Q: The target is a YolD-like protein from Paenibacillaceae: MRVLQFLLNAPIRRRIRTLQAKLELLANRVEQLELTLEASGFPDIETREKLYMSMGKPLTVLVGDSVIQGTLFSILNESLELRDDSGQLVMIPLPRITAIRF

The starting binder is this nanobody: QVQLQESGGGLVQAGESLRLSCAASGGFLLLRQMGWFRQAPGKEREFVASIGLRSGTTYAMDFVKGRFTISRDNSKNTLYLQMNSLKPEDTAVYYCAAFLRPPPRNRPEDVDYWGQGTQVTVSS

A: Every structure and every effect on binding here is a computational prediction, with nothing measured.

Q: Numbering sequentially along each chain, the first variant changes the binder with R32N in CDR1 and S55L and Y59M in CDR2. Arg32 forms a salt bridge with target Asp65, Ser55 grazes target Val63, Pro93 and Arg96, and Tyr59 rests on target Val90. Would the complex be more or less stable?

A: Less stable, by prediction. The variant has no reliable placement on the target, and the three changes cannot be judged separately.

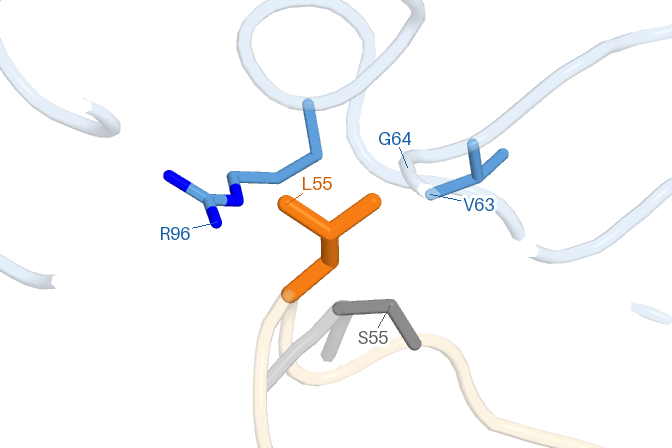
S55L is shown near target Val63, Gly64 and Arg96, with the old side chain gray, the new one orange and target residues blue. Only one of the repeated predictions is pictured each time, with dashes for its possible hydrogen bonds; some don't hold up in repeat predictions, and the text doesn't count them.

Q: Take S55Y alone, at that same lightly touching serine. Is it a stronger binder, a weaker binder or no different?

A: A much weaker predicted binder, with no dependable pose. There may be too little room here for an aromatic ring.

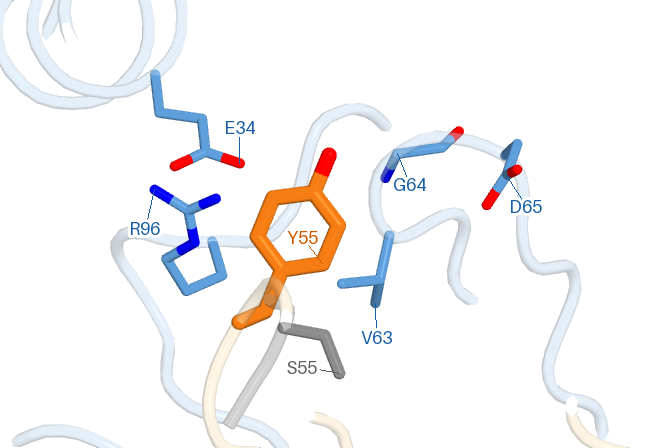
S55Y is shown with target Glu34, Val63, Asp65 and Arg96.

Q: In CDR2, Thr57 lies against target Ile68. Does T57M gain or lose affinity?

A: It loses predicted affinity. Its placement is uncertain, but methionine may be too long for the site.

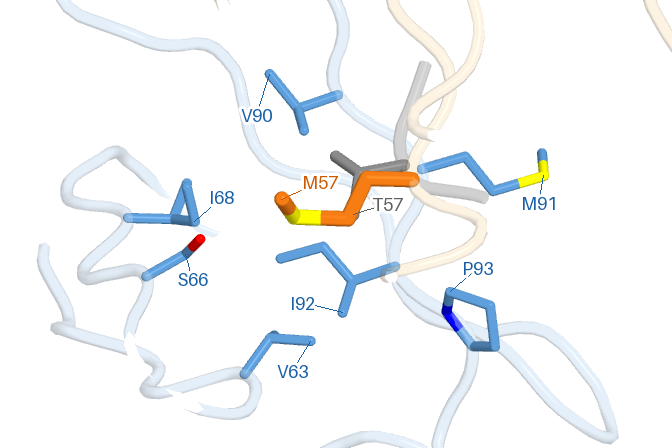
T57M is shown with target Val63, Ile68 and Ile92.

Q: How does T57H, at the same contact with target Ile68, compare with the starting design?

A: It falls far short in computed affinity, again without a clear pose. A bulky, polar ring probably suits this hydrophobic surface poorly.

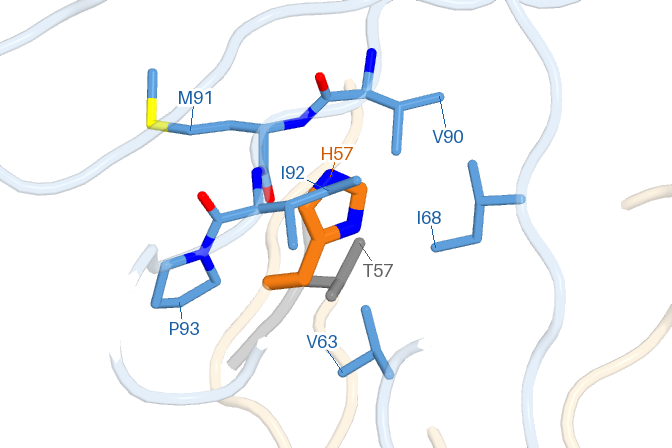
T57H is shown near target Val63, Ile68 and Ile92.

Q: Suppose S55T, T57L and T58S go in together. Next to the two positions just discussed, binder Thr58 makes a backbone-to-backbone hydrogen bond with target Met91. Is the complex more or less stable?

A: It is predicted to be much less stable. No trustworthy contacts emerge to explain why, and the starting design stays the best so far.

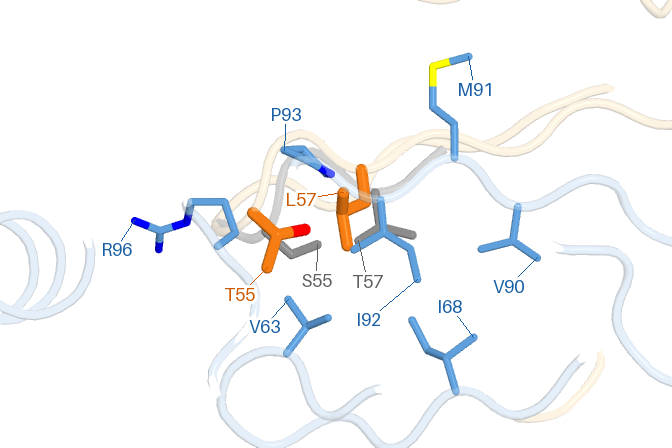
T57L and S55T are shown with target Val63, Ile68, Ile92 and Arg96.

Q: How would you class L30Q with T57V: stronger, weaker or unchanged? Leu30 in CDR1 has no lasting target contact, while Thr57 has its contact with target Ile68.

A: Much stronger in the prediction, and both changes carry forward. Binder Val57 nestles against target Val63, Ile68 and Ile92, although binder Arg105 loses a hydrogen bond to target Ser86. Valine keeps threonine's size and branching but replaces the hydroxyl with a methyl, which should suit this hydrophobic patch. Since Gln30 makes no steady contact, Val57 is the likelier cause, though it is not tested alone.

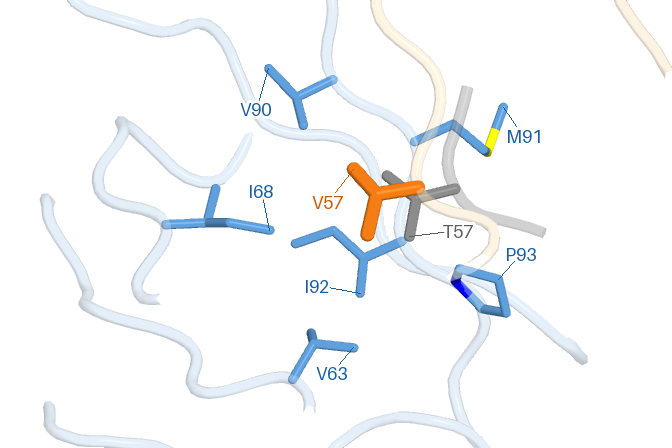
T57V is shown among target Val63, Ile68 and Ile92.

Q: Does adding T58I, where the binder's backbone pairs with target Met91, gain or lose affinity?

A: It gains predicted affinity and joins the best design so far. The backbone bond persists, while binder Arg105 loses a backbone hydrogen bond to target Gln88. These contacts do not explain the gain, though isoleucine may favor the extended shape needed to pair with a target strand.

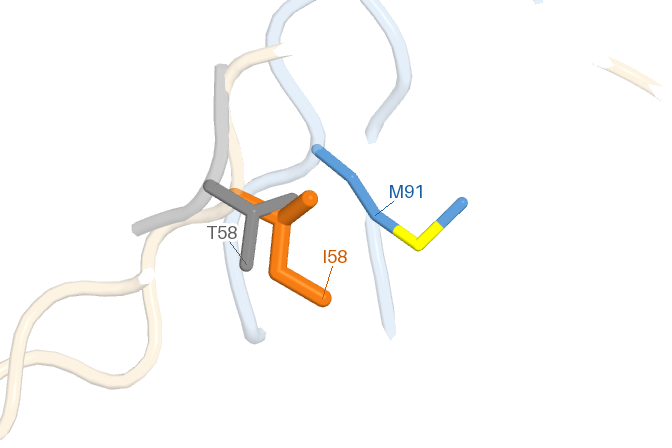
T58I is shown beside target Met91.

Q: Next come R54F, I58P and Y59R, all in CDR2. Arg54 has a backbone hydrogen bond to target Arg96, Ile58 pairs with target Met91, and Tyr59 leans on target Val90. How does this variant compare?

A: Its expected affinity falls far below the best design so far, and it finds no convincing pose. Proline lacks the backbone amide hydrogen used in strand pairing, which makes it a suspect, but either other change could also hurt.

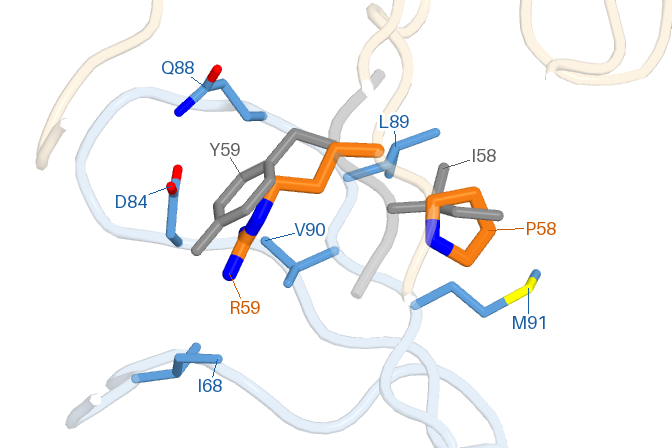
Y59R and I58P are shown with target Ile68, Leu89, Val90 and Met91.

Q: What about G52D and G56L in CDR2, with R101A in CDR3? Gly56 brushes target Met91 and Pro93, and the other two have no consistent contact. Would the complex be more or less stable?

A: More stable, as modelled, so all three are kept. Binder Leu56 lies against target Arg96, and binder Asp52 just reaches target Ser66. Elsewhere, binder Arg32 gains a hydrogen bond to target Ser66, Arg54 gains a salt bridge to target Asp65, and Arg105 recovers its backbone bond to target Gln88. The loops may be better seated overall, but no single change can take the credit.

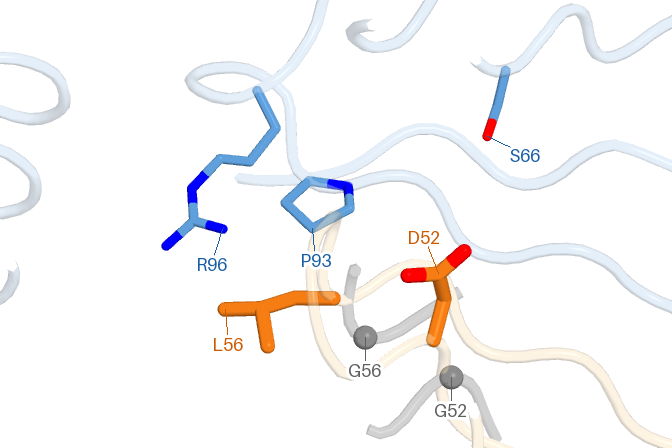
G56L and G52D are shown with target Ser66, Pro93 and Arg96.

Q: Binder Ser55 now sits against target Val63, and Asn106 in CDR3 hydrogen-bonds to target Gln88. Is S55Q with N106T stronger, weaker or unchanged?

A: Weaker, by prediction. Both contacts survive, and Thr106 adds packing against target Gln88, but binder Arg105 loses its backbone bond to that residue. That loss, or crowding by the longer Gln55, may be the cost.

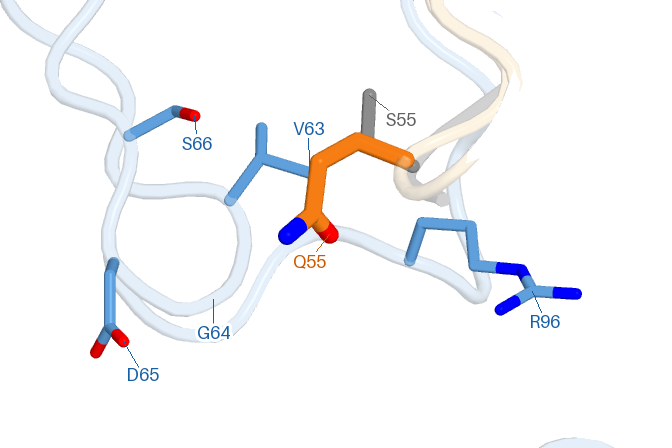
S55Q is shown with target Val63, Asp65, Ser66 and Arg96.

Q: Does R32S with S55G gain or lose affinity? Binder Arg32 holds target Asp65 and Ser66, and Ser55 meets target Val63.

A: It loses a great deal of predicted affinity. Ser32 has no stable contact, Gly55 only skims the target, and the binder shifts. Its Arg54 leaves target Asp65 for the like-charged target Arg96, while Leu56 loses its packing and Val57 parts from target Val63. A new salt bridge from binder Asp52 to target Arg96 apparently cannot compensate. Arg32 may anchor the pose, though the glycine could matter too.

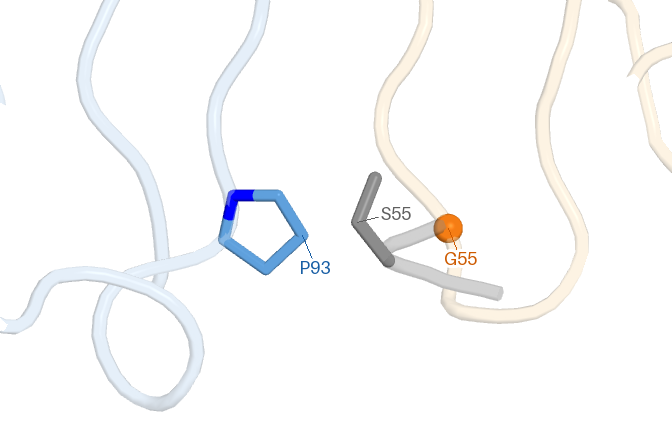
S55G is shown near target Pro93.

Q: How does the combination I58L, R105N and N106Y compare? Binder Ile58 pairs with target Met91, and both CDR3 residues hydrogen-bond to target Gln88.

A: It falls far short in modelled affinity. Leu58 keeps the backbone bond and adds packing on target Met91, but Asn105 only grazes target Ser86, and Tyr106 rests on target Gln88 without bonding. Losing both hydrogen bonds plausibly outweighs the added packing.

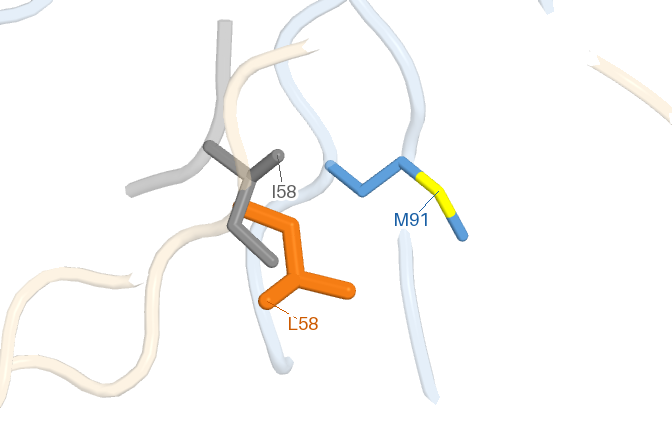
I58L is shown beside target Met91.

Q: If R32K alone replaces the arginine that engages target Asp65 and Ser66, is the complex more or less stable?

A: The prediction is less stable. Lys32 keeps the positive charge yet holds neither contact. This suggests that the site needs arginine's reach and its flat guanidinium group, which can bond to two neighbors at once.

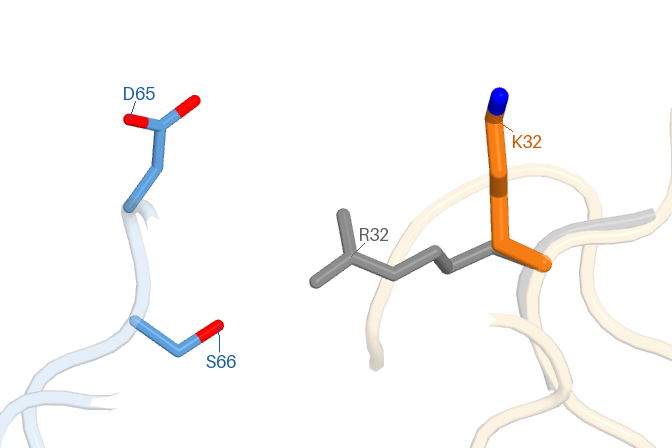
R32K is shown with target Asp65 and Ser66.

Q: And R32W, replacing that same arginine: stronger, weaker or unchanged?

A: Much weaker, as computed. Trp32 finds no steady partner and the pose moves, breaking the contacts of binder Arg54, Leu56 and Val57 with target Asp65, Arg96 and Val63, respectively. Arg54 instead bridges to target Glu34 and Glu38, and Asp52 to target Arg96. That one change does all this supports an anchoring role for Arg32.

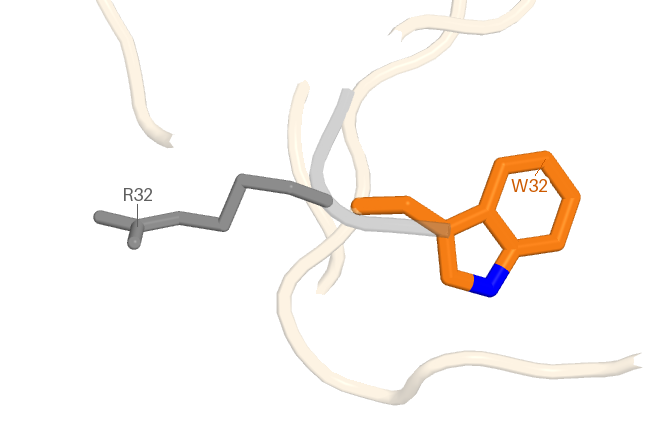
R32W is shown with no target residue close enough to draw.

Q: Does L29N with R105K gain or lose affinity? Leu29 in CDR1 has no regular contact, and Arg105 makes its backbone bond to target Gln88.

A: Neither; predicted affinity is about the same, and the changes are not kept. Asn29 stays uninvolved, and Lys105 preserves the bond, so lysine seems an adequate substitute here.

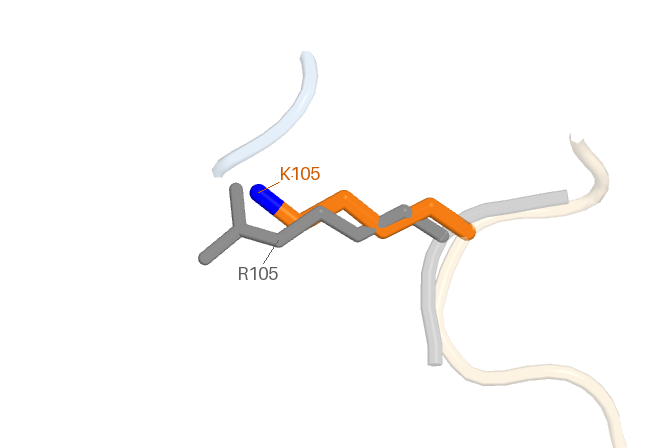
R105K is shown with no target residue within drawing range.

Q: How do L29S, L56Y and I58T together compare with the best design so far? Binder Leu29 has no steady partner, Leu56 lies on target Arg96, and Ile58 pairs with target Met91.

A: They match it closely in predicted affinity and do not replace it. Ser29 makes no lasting contact, Tyr56 only brushes target Met91, Pro93 and Arg96, and Thr58 keeps the backbone bond. Isoleucine's earlier advantage may depend on context or be offset here; the contacts do not settle it.

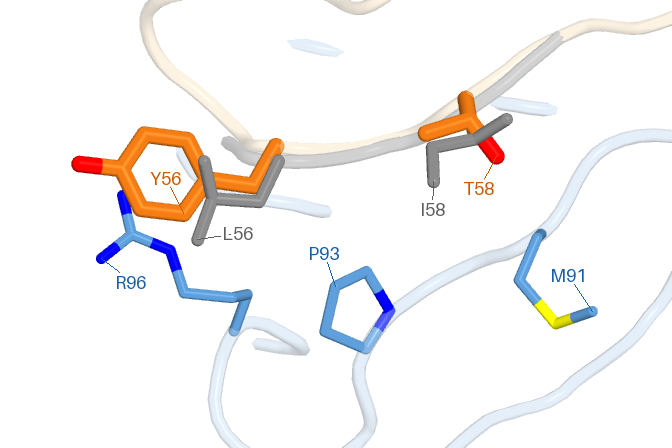
I58T and L56Y are shown with target Met91, Pro93 and Arg96.

Q: Consider L56M, V57I and I58W, where the binder meets target Arg96, the hydrophobic patch and target Met91, respectively. Would the complex be more or less stable?

A: Less stable, according to the prediction. All those contacts remain, and Trp58 adds packing on target Met91, so they offer no clear explanation. The extra bulk may strain an already close fit.

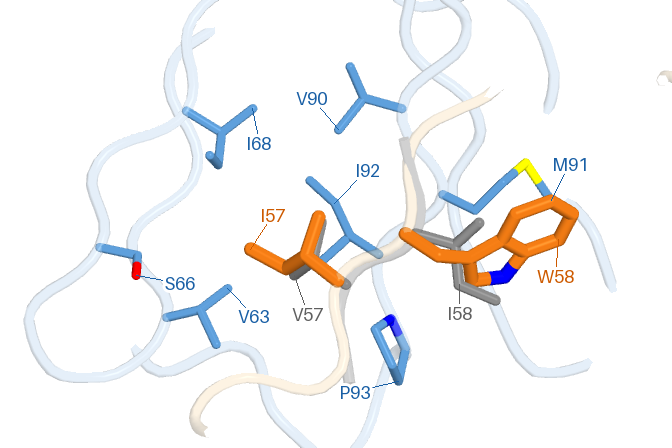
V57I and I58W are shown with target Val63, Ile68, Met91 and Ile92.

Q: Which design is best overall?

A: The one carrying L30Q, G52D, G56L, T57V, T58I and R101A. Its interface is confidently modelled, and it is predicted to bind far better than the start: QVQLQESGGGLVQAGESLRLSCAASGGFLQLRQMGWFRQAPGKEREFVASIDLRSLVIYAMDFVKGRFTISRDNSKNTLYLQMNSLKPEDTAVYYCAAFLAPPPRNRPEDVDYWGQGTQVTVSS

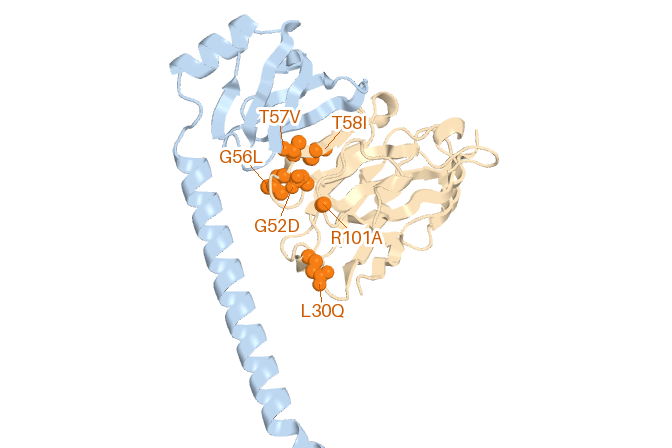
The whole final complex is shown with the target pale blue, the binder pale orange and side chains that differ from the start as orange spheres.

Q: What does this target want from a binder?

A: The predictions favor a binder that pairs with a target strand, through backbone bonds from Ile58 to target Met91 and from framework Ala60 to target Leu89. Isoleucine suits position 58, though threonine can serve. Alongside, they favor a compact hydrophobic valine at 57 against target Val63, Ile68 and Ile92, a small serine at 55, and leucine at 56 on target Arg96, with Tyr59 retained on target Val90.

Around this core, they favor arginine at 32 for target Asp65 and Ser66, a second salt bridge to Asp65 from binder Arg54, and hydrogen bonds to target Gln88 from Asn106 and from arginine or lysine at 105. The framework adds contacts that no variant probes: Phe47 on target Gln88, Asp62 bridging to target Arg83, and Lys65 on target Phe73 and Leu89.

The predictions argue against replacing binder Arg32 or putting large side chains at 55 or 57. On the evidence of combined changes only, they also disfavor proline at 58 and trading the CDR3 hydrogen bonds for extra packing.